Mutating a nanobody against ribosomal protein bS16

The surface this nanobody covered was a stretch of beta strands and neighbouring loops, with aromatic and aliphatic side chains lying among charged ones. It belongs to bS16, a protein of the small ribosomal subunit, here from Thermotogota. All structures and binding outcomes below came from computation, with nothing measured.

Target sequence: MVKIRLTRLGKRKRPFYRVVVIEANKRRDGRYIESIGFYDPINDQNLSKLDTEKALAWLLKGAQPTDTVRDILSKHGVMESFDREKRKREASSHPSPETPEQK

Starting nanobody: QVQLQESGGGLVQAGGSLRLSCAASGRSISTMDMAWFRQTPGKEREFVAAILYNTGVTLYADSVKGRLTISRGNAKNTVSLQMNVLKPDDTAVYYCAALPNRPSEGPAYWGQGTQVTVSS

Backbone model:
Amino acid sequence: MVKIRLTRLGKRKRPFYRVVVIEANKRRDGRYIESIGFYDPINDQNLSKLDTEKALAWLLKGAQPTDTVRDILSKHGVMESFDREKRKREASSHPSPETPEQK
Amino acid sequence: QVQLQESGGGLVQAGGSLRLSCAASGRSISTMDMAWFRQTPGKEREFVAAILYNTGVTLYADSVKGRLTISRGNAKNTVSLQMNVLKPDDTAVYYCAALPNRPSEGPAYWGQGTQVTVSS
């Protein structure tokens, strides 16, 4: 299982975080799969700190964000884009005519 | 172990340009995210720009987007920050940071900083 989580970068009184993609339940000293940005809790309006296209791609591959990361992604519109793209892909997998079943 | 040395700071008039350089030794910058941060007196250190190691994607703080450009020279193991259209608000000590891709290698390596002063 792949997760998207924060890792601390800054000091206790001034936290900065990296947003990283990791394989869950791997060794703690394992290499991050990749880094997709930074999060500054004091100035979280800076959309240029996060590669939102990469974040969306990982979500569509089934990566699971932690609750904190999910909130960050929601503020950047990524979760809305994910929901929209997921619905679009589901609709494409049920070609027309629409089956009379419950949808 | 990674050592970082910034250079290129100085005094410049508003509207001017500077190019900061960060020389890394001990490890290839192609294996680490590289970033610039800055700090003004009385304020916390803030993010300026980063270049992500595996994609080369660049990220910028909103306050500098369009004016500052981060780049890297893997052959010379350096990261640069081209600073254009400088404003007095850009006055700060600028720090280079190297961010390893393994938790066991620590959270970051920092340079000693270089002063940029923008006069009006």

Numbering runs sequentially along each chain, without an antibody scheme, and mutations always refer to the binder. At the start, binder CDR1 met target Arg18 and Ser35, CDR2 lay along the strand carrying target Phe38, and CDR3 reached target Leu9, Arg18 and Tyr32. Each step was built on the running best and compared with it.

Step 1. M32Y/P107L seemed not to matter for predicted binding. CDR1 position 32 had no lasting target contact as either methionine or tyrosine. In CDR3, Pro107 had rested against target Leu9, whereas leucine only grazed Arg8 and Leu9. A new hydrogen bond from binder Ser104 to target Asp29 may have offset that. The starting design remained the running best.

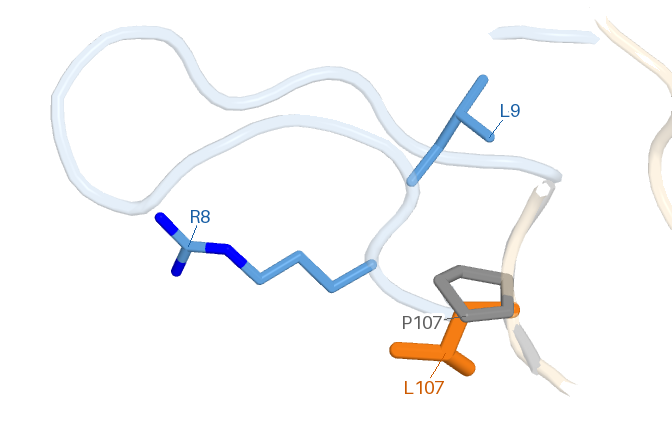
P107L near target Arg8 and Leu9, with the old side chain gray, the new one orange and target residues blue. Dashes in these pictures mark polar contacts in a single prediction; the description keeps to bonds found in a majority of the models.

Step 2. Against this target, S28T/G56R/P100L was a better predicted binder than the running best. Positions 28 (CDR1) and 56 (CDR2) made no steady contact before or after, and CDR3 Leu100 kept proline's backbone hydrogen bond to target Arg18. The pose shifted, however. Binder Phe47, Leu52 and Val57 picked up target Leu9, Ser35 and Phe38 respectively, while binder Phe37, Glu44 and Leu59 left target Phe16, Arg14 and Lys49. The reseating may explain the gain, though no single mutation could be credited. All three were carried forward.

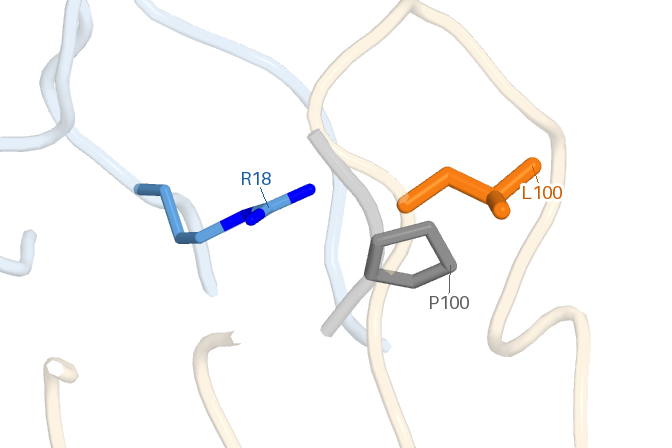
P100L beside target Arg18.

Step 3. The L52N/G106D variant showed better modelled binding. CDR2 Leu52 had lain across target Ser35, Ile36, Gly37 and Phe38. Asparagine kept the Phe38 contact and hydrogen-bonded to both the backbone and side chain of Ser35, as suits an amide beside an exposed strand. CDR3 position 106 stayed off the target, but binder Asn101 gained a hydrogen bond to target Arg18. Binder Val57 lost Phe38. This became the running best.

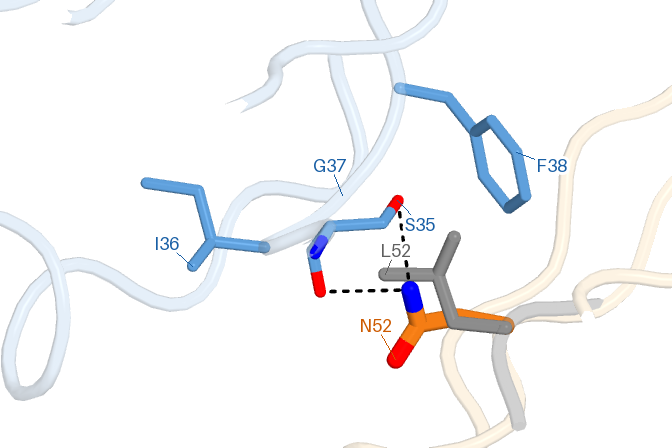
L52N against target Ser35, Ile36, Gly37 and Phe38.

Step 4. My guess from the prediction was that T58I/N101T/P103Q weakened binding. CDR2 position 58 remained marginal. In CDR3, Asn101 had hydrogen-bonded to target Arg18 and paired backbones with Tyr32, while threonine merely leaned on those residues and Val20. Gln103 gave up proline's contact with Tyr32. The loop had probably lost part of its anchorage, and the mutations were dropped.

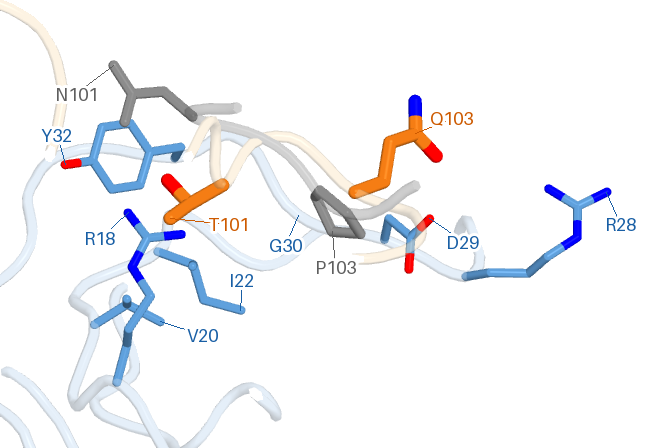
N101T and P103Q near target Arg18, Val20 and Tyr32.

Step 5. With L59G/L100R/N101G, predicted affinity fell sharply. CDR2 Leu59 had nestled against target Phe16 and Phe38, and glycine left no side chain to cover those rings. In CDR3, Arg100 and Gly101 lost their predecessors' hydrogen bonds to target Arg18, and the backbone pairing with Tyr32 went too. Damage in either loop could have been responsible. None was kept.

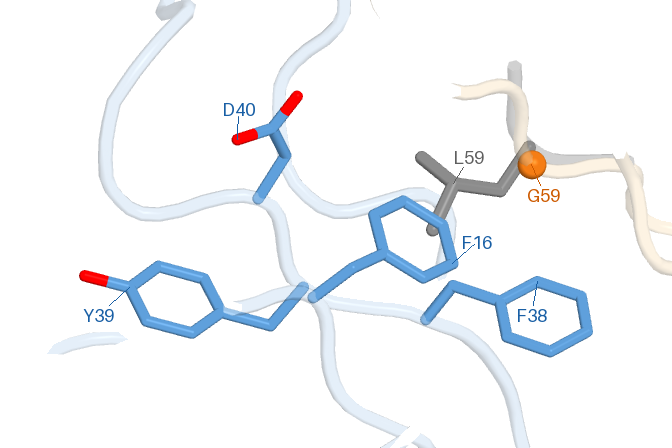
L59G next to target Phe16 and Phe38.

Step 6. N54Y/T55V, both in CDR2, seemed to hurt predicted binding badly. Asn54 had hydrogen-bonded to target Glu34, but the larger tyrosine reached target Lys54 instead, packing and hydrogen-bonding there. Val55 lost threonine's contact with target Asp51. Bulkier, greasier residues perhaps fitted this acidic edge poorly, although the contacts hardly explained so large a drop. The pair was discarded.

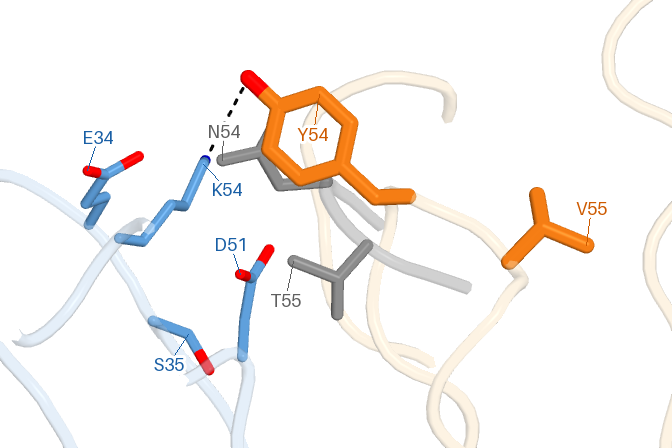
N54Y and T55V among target Glu34, Ser35, Asp51 and Lys54.

Step 7. L59D/N101Q was expected to bind far worse than the running best. No reliable placement on the target emerged, so the new contacts were unknown. Aspartate would have put a charge where binder Leu59 covered target Phe16 and Phe38, and glutamine may have been too long to reproduce binder Asn101's hydrogen bond to target Arg18. Neither was retained.

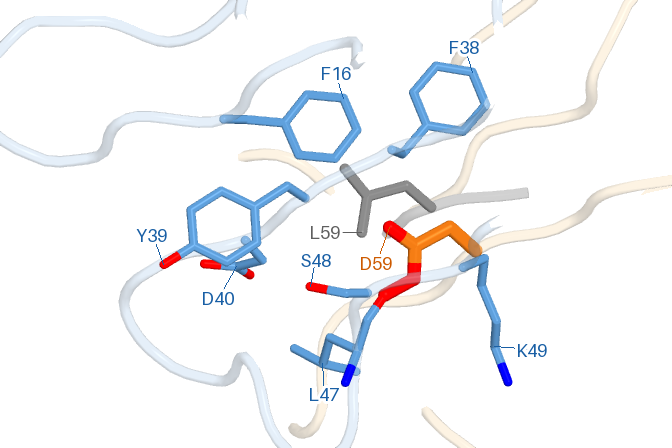
L59D near target Phe16, Phe38 and Asp40.

Step 8. The I51S/L59Y/L100F variant showed much poorer predicted binding, and its position on the target was uncertain. CDR2 Ile51 had only brushed target Phe38, so serine may have mattered more to the nanobody's own core. Tyrosine possibly crowded the space Leu59 had filled beside target Phe16 and Phe38. Whether binder Phe100 preserved the backbone bond to target Arg18 could not be judged. The running best stood.

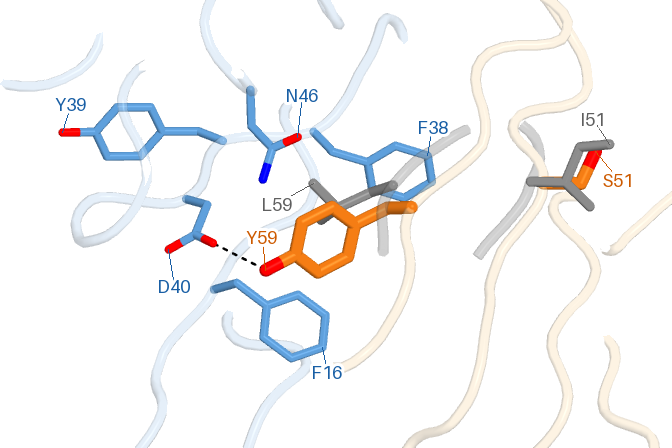
L59Y and I51S with target Phe16, Phe38 and Tyr39.

Step 9. My reading of the model was that T31R/P107E left binding about unchanged. Neither CDR1 position 31 nor CDR3 position 107 had a steady target contact before or after, so the new charges had no partners there. Binder Asn54 lost its hydrogen bond to target Glu34 at no evident cost, suggesting that this bond was dispensable. The variant was not adopted.

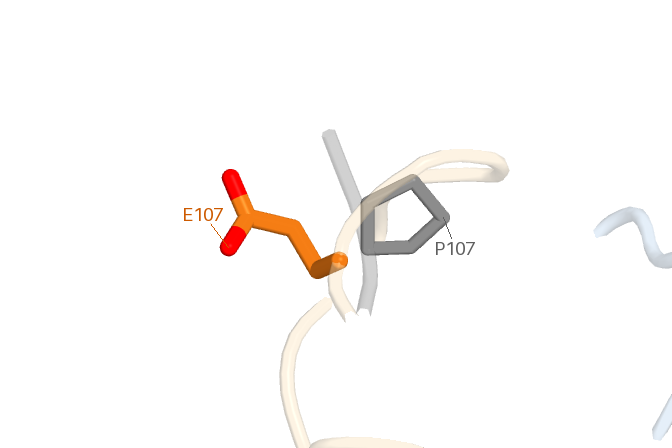
P107E, with no target residue close enough to be drawn.

Step 10. As a result of D33I/N52G, computed affinity dropped steeply, and no trustworthy complex was obtained. CDR1 Asp33 had formed a salt bridge with target Arg18 and a hydrogen bond to Ser35, which CDR2 Asn52 also held. Isoleucine and glycine have no side-chain groups for such bonds, so this polar cluster was presumably dismantled. Both mutations were rejected.

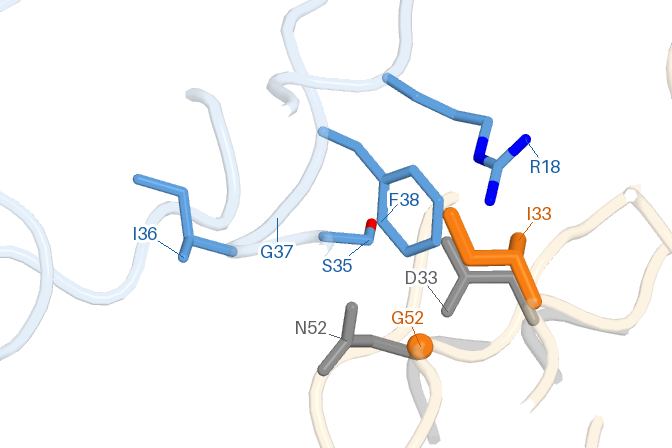
D33I and N52G laid onto the earlier design's pose, near target Arg18, Ser35 and Phe38.

Step 11. D33A/L99F appeared very harmful to modelled binding. Binder Ala33 scarcely reached target Arg18, losing both the salt bridge and the bond to Ser35. Binder Asn101 also let go of its hydrogen bond to Arg18. CDR3 Phe99 touched target Leu9 and Arg18, as leucine had. I suspected the missing carboxylate, though the larger ring could have contributed. Neither mutation went forward.

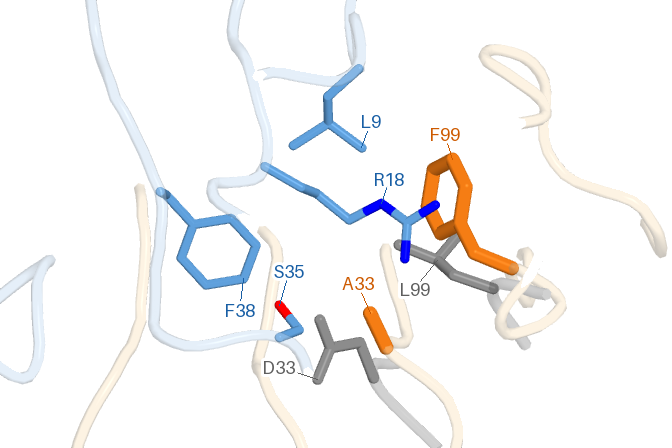
L99F and D33A around target Leu9, Arg18, Ser35 and Phe38.

Step 12. L99V/P103E, both in CDR3, gave a worse predicted binder than the running best. The shorter Val99 kept target Arg18 but lost Leu9. Glu103 traded proline's contact with target Tyr32 for a salt bridge to Arg5, packing on Thr7 and a backbone bond to Gly30, and binder Glu105 paired with target Arg8. Meanwhile, binder Leu100 and Asn101 both lost their hydrogen bonds to Arg18. The new peripheral contacts apparently could not compensate, and the variant was set aside.

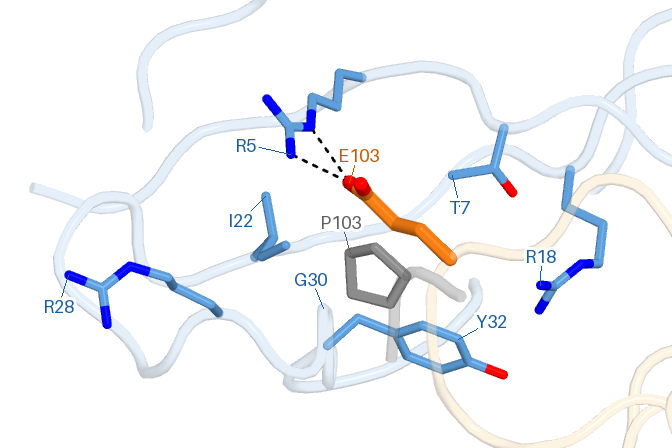
P103E near target Arg5, Thr7, Gly30 and Tyr32.

Step 13. The L59W/N101I variant showed far poorer computed binding and could not be placed with confidence. Tryptophan is hydrophobic, but may have been too large for binder Leu59's seat on target Phe16 and Phe38. Isoleucine lacked the amide that binder Asn101 had offered target Arg18. The two effects could not be separated, and the running best was unchanged.

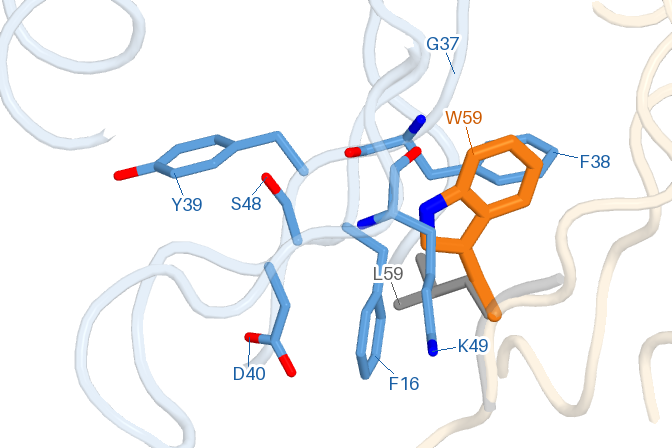
L59W laid onto the earlier design's pose, beside target Phe16 and Phe38.

Step 14. Going by the prediction, my guess was that N52L/R102L weakened binding. Restoring leucine at binder position 52 brought back the packing along target Ser35 to Phe38, at the cost of the hydrogen bonds to Ser35. CDR3 Arg102 had rested against target Arg31, while leucine only skimmed Arg31 and Tyr32. The result agreed with step 3 in favoring asparagine, though again without isolating it. Neither was kept.

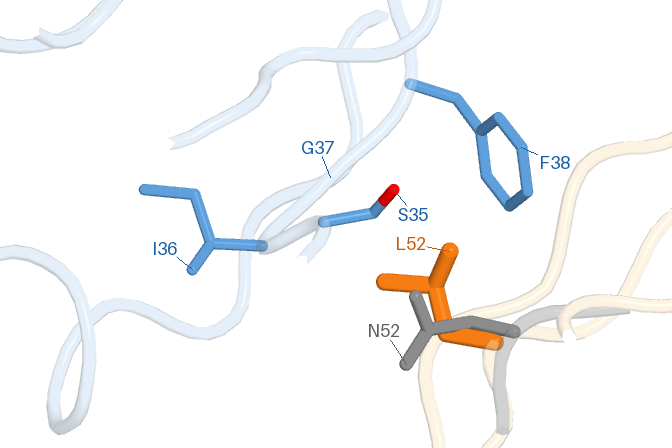
N52L along target Ser35, Ile36, Gly37 and Phe38.

Step 15. With A50T/T58L in CDR2, predicted affinity decreased. Ala50 had sat on target Phe38, and threonine touched Phe16 as well, while position 58 stayed peripheral. The pose moved, and binder Asn52, Asn54 and Thr55 lost a hydrogen bond to target Ser35, one to Glu34 and the contact with Asp51, respectively. Extra bulk against the aromatic rings may have nudged the loop out of place. The pair was dropped.

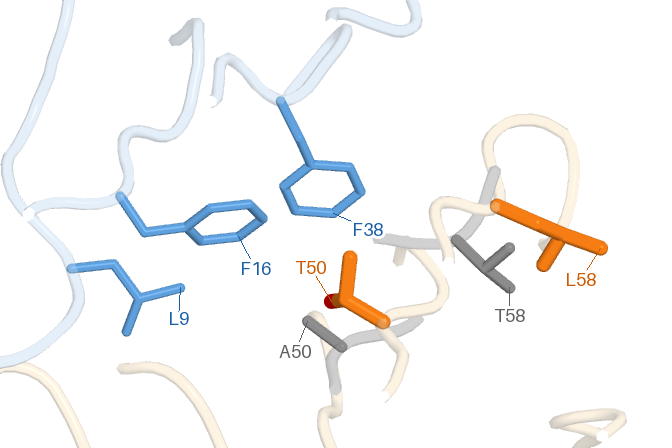
A50T and T58L with target Leu9, Phe16 and Phe38.

Step 16. D33S/T55K/P103L seemed to hurt predicted binding severely, leaving no dependable pose to inspect. Serine could not replace binder Asp33's charge against target Arg18. The other mutations replaced binder Thr55, which had touched target Asp51, and Pro103, which had rested on target Tyr32. As with isoleucine and alanine at position 33, the lost salt bridge was a plausible cause. The running best stayed.

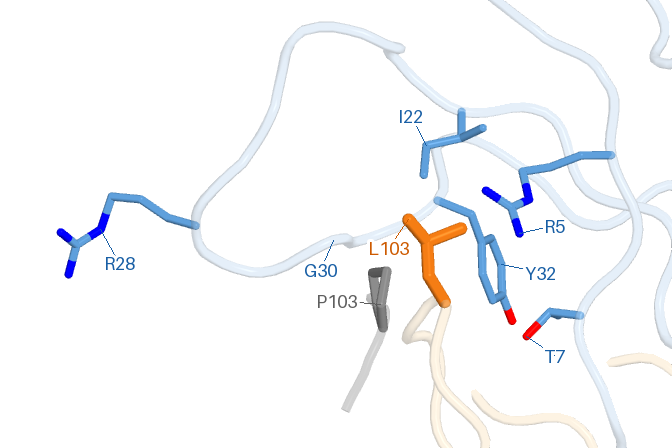
P103L near target Arg5, Ile22, Gly30 and Tyr32.

Step 17. N52L/L99F/L100P was modelled as a far worse binder than the running best. Binder Leu52 again packed along the strand without hydrogen-bonding to target Ser35, and Phe99 kept leucine's partners, target Leu9 and Arg18. Pro100 lost the backbone bond to Arg18 as the pose shifted. Proline had made that bond in the starting design, so the combination probably mattered more than proline alone. All three were discarded.

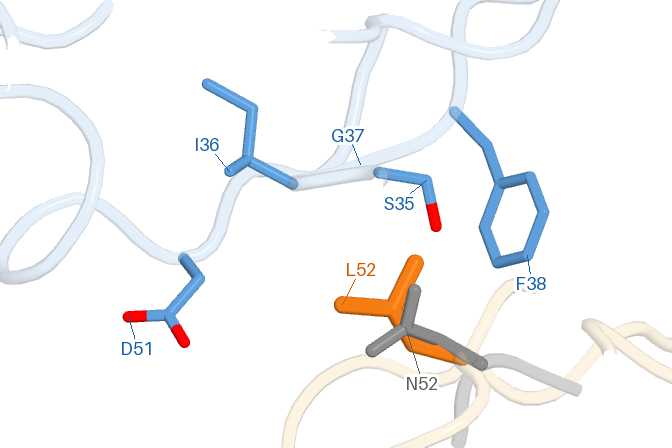
N52L beside target Ser35, Ile36, Gly37, Phe38 and Asp51.

Step 18. The T31R/T55G variant showed better predicted binding. Binder position 31 still had no steady target contact, and Gly55 gave up threonine's contact with target Asp51. Its neighbour Arg56, introduced in step 2, now packed against Asp51 and formed a salt bridge with it. Binder Tyr53 hydrogen-bonded to target Glu34, while Asn54 lost that partner and Asn52 lost its bond to target Ser35. Glycine's flexibility may have let CDR2 rearrange. T31R had accompanied no gain in step 9, which pointed toward T55G without proving it. This became the running best.

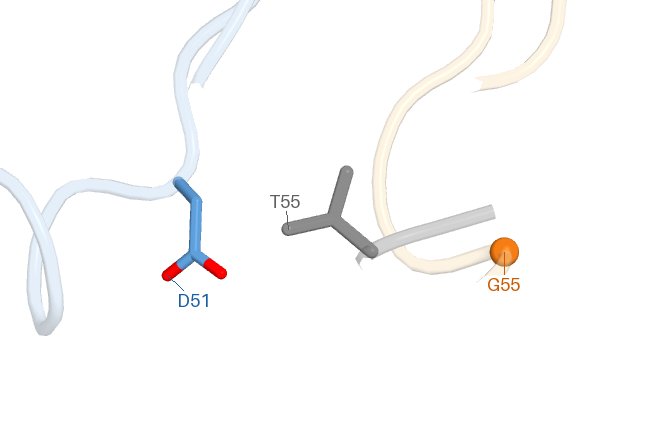
T55G next to target Asp51.

Step 19. My guess from the computed result was that V57I/L99V weakened binding. Binder Ile57 kept valine's contacts with target Phe38, Lys49, Leu50 and Asp51, and Val99 still touched target Leu9 and Arg18. The losses lay nearby: binder Arg56 stopped packing on Asp51, Leu59 left target Leu47, and Asn101 lost its backbone pairing with target Tyr32. Small changes of shape may have displaced both loops. The variant was not retained.

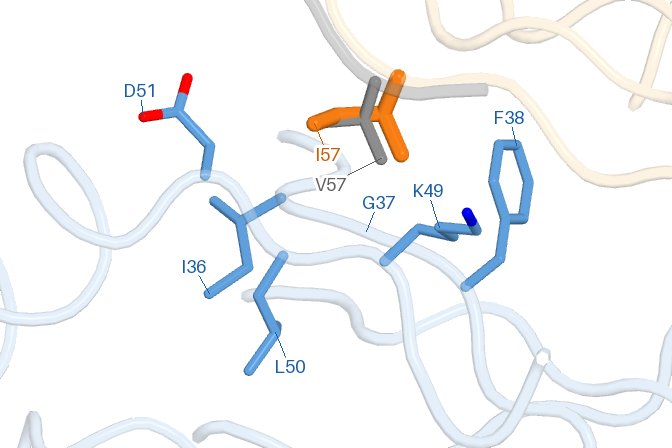
V57I against target Phe38, Lys49, Leu50 and Asp51.

The overall best was the design from step 18, carrying S28T/T31R/L52N/T55G/G56R/P100L/G106D. It was predicted to bind far better than the start, with a confidently modelled interface.

Final nanobody: QVQLQESGGGLVQAGGSLRLSCAASGRTISRMDMAWFRQTPGKEREFVAAINYNGRVTLYADSVKGRLTISRGNAKNTVSLQMNVLKPDDTAVYYCAALLNRPSEDPAYWGQGTQVTVSS

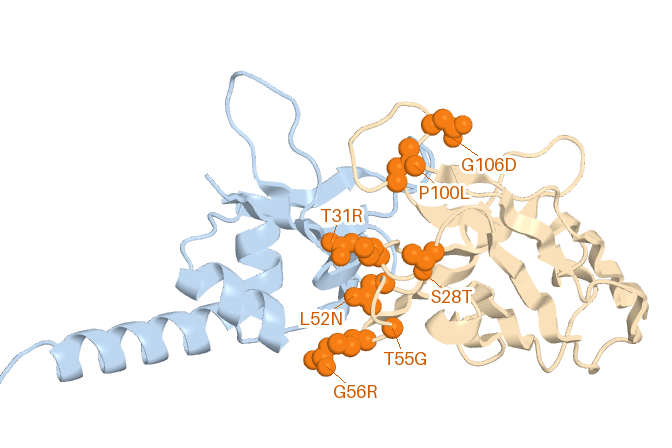
The final complex, with the target pale blue, the binder pale orange and side chains that differ from the start shown as orange spheres.

Mutations always came in groups, so the preferences at single positions remain inferences. The predictions favored surrounding target Arg18 with an acidic side chain at binder position 33, a backbone hydrogen bond from Leu100 and the short amide of Asn101. Binder Asp33 also held target Ser35, while Asn101 and Pro103 secured CDR3 against target Tyr32.

On the hydrophobic patch of target Leu9, Phe16 and Phe38, the predictions favored a close fit from binder Phe47, Ala50, Val57, Leu59 and Leu99. Asparagine was preferred to leucine at binder position 52, although its Ser35 bonding did not fully persist. At the acidic edge, the favored arrangement had binder Tyr53 on target Glu34 and a flexible Gly55 beside Arg56, which paired with target Asp51 and Glu53.

The changes to avoid, by these predictions, were removing the charge at binder position 33, replacing Asn101, making Leu59 tiny, charged or aromatic, swapping Leu99 for valine or phenylalanine, and gaining outlying salt bridges at the expense of the hydrogen bonds to target Arg18.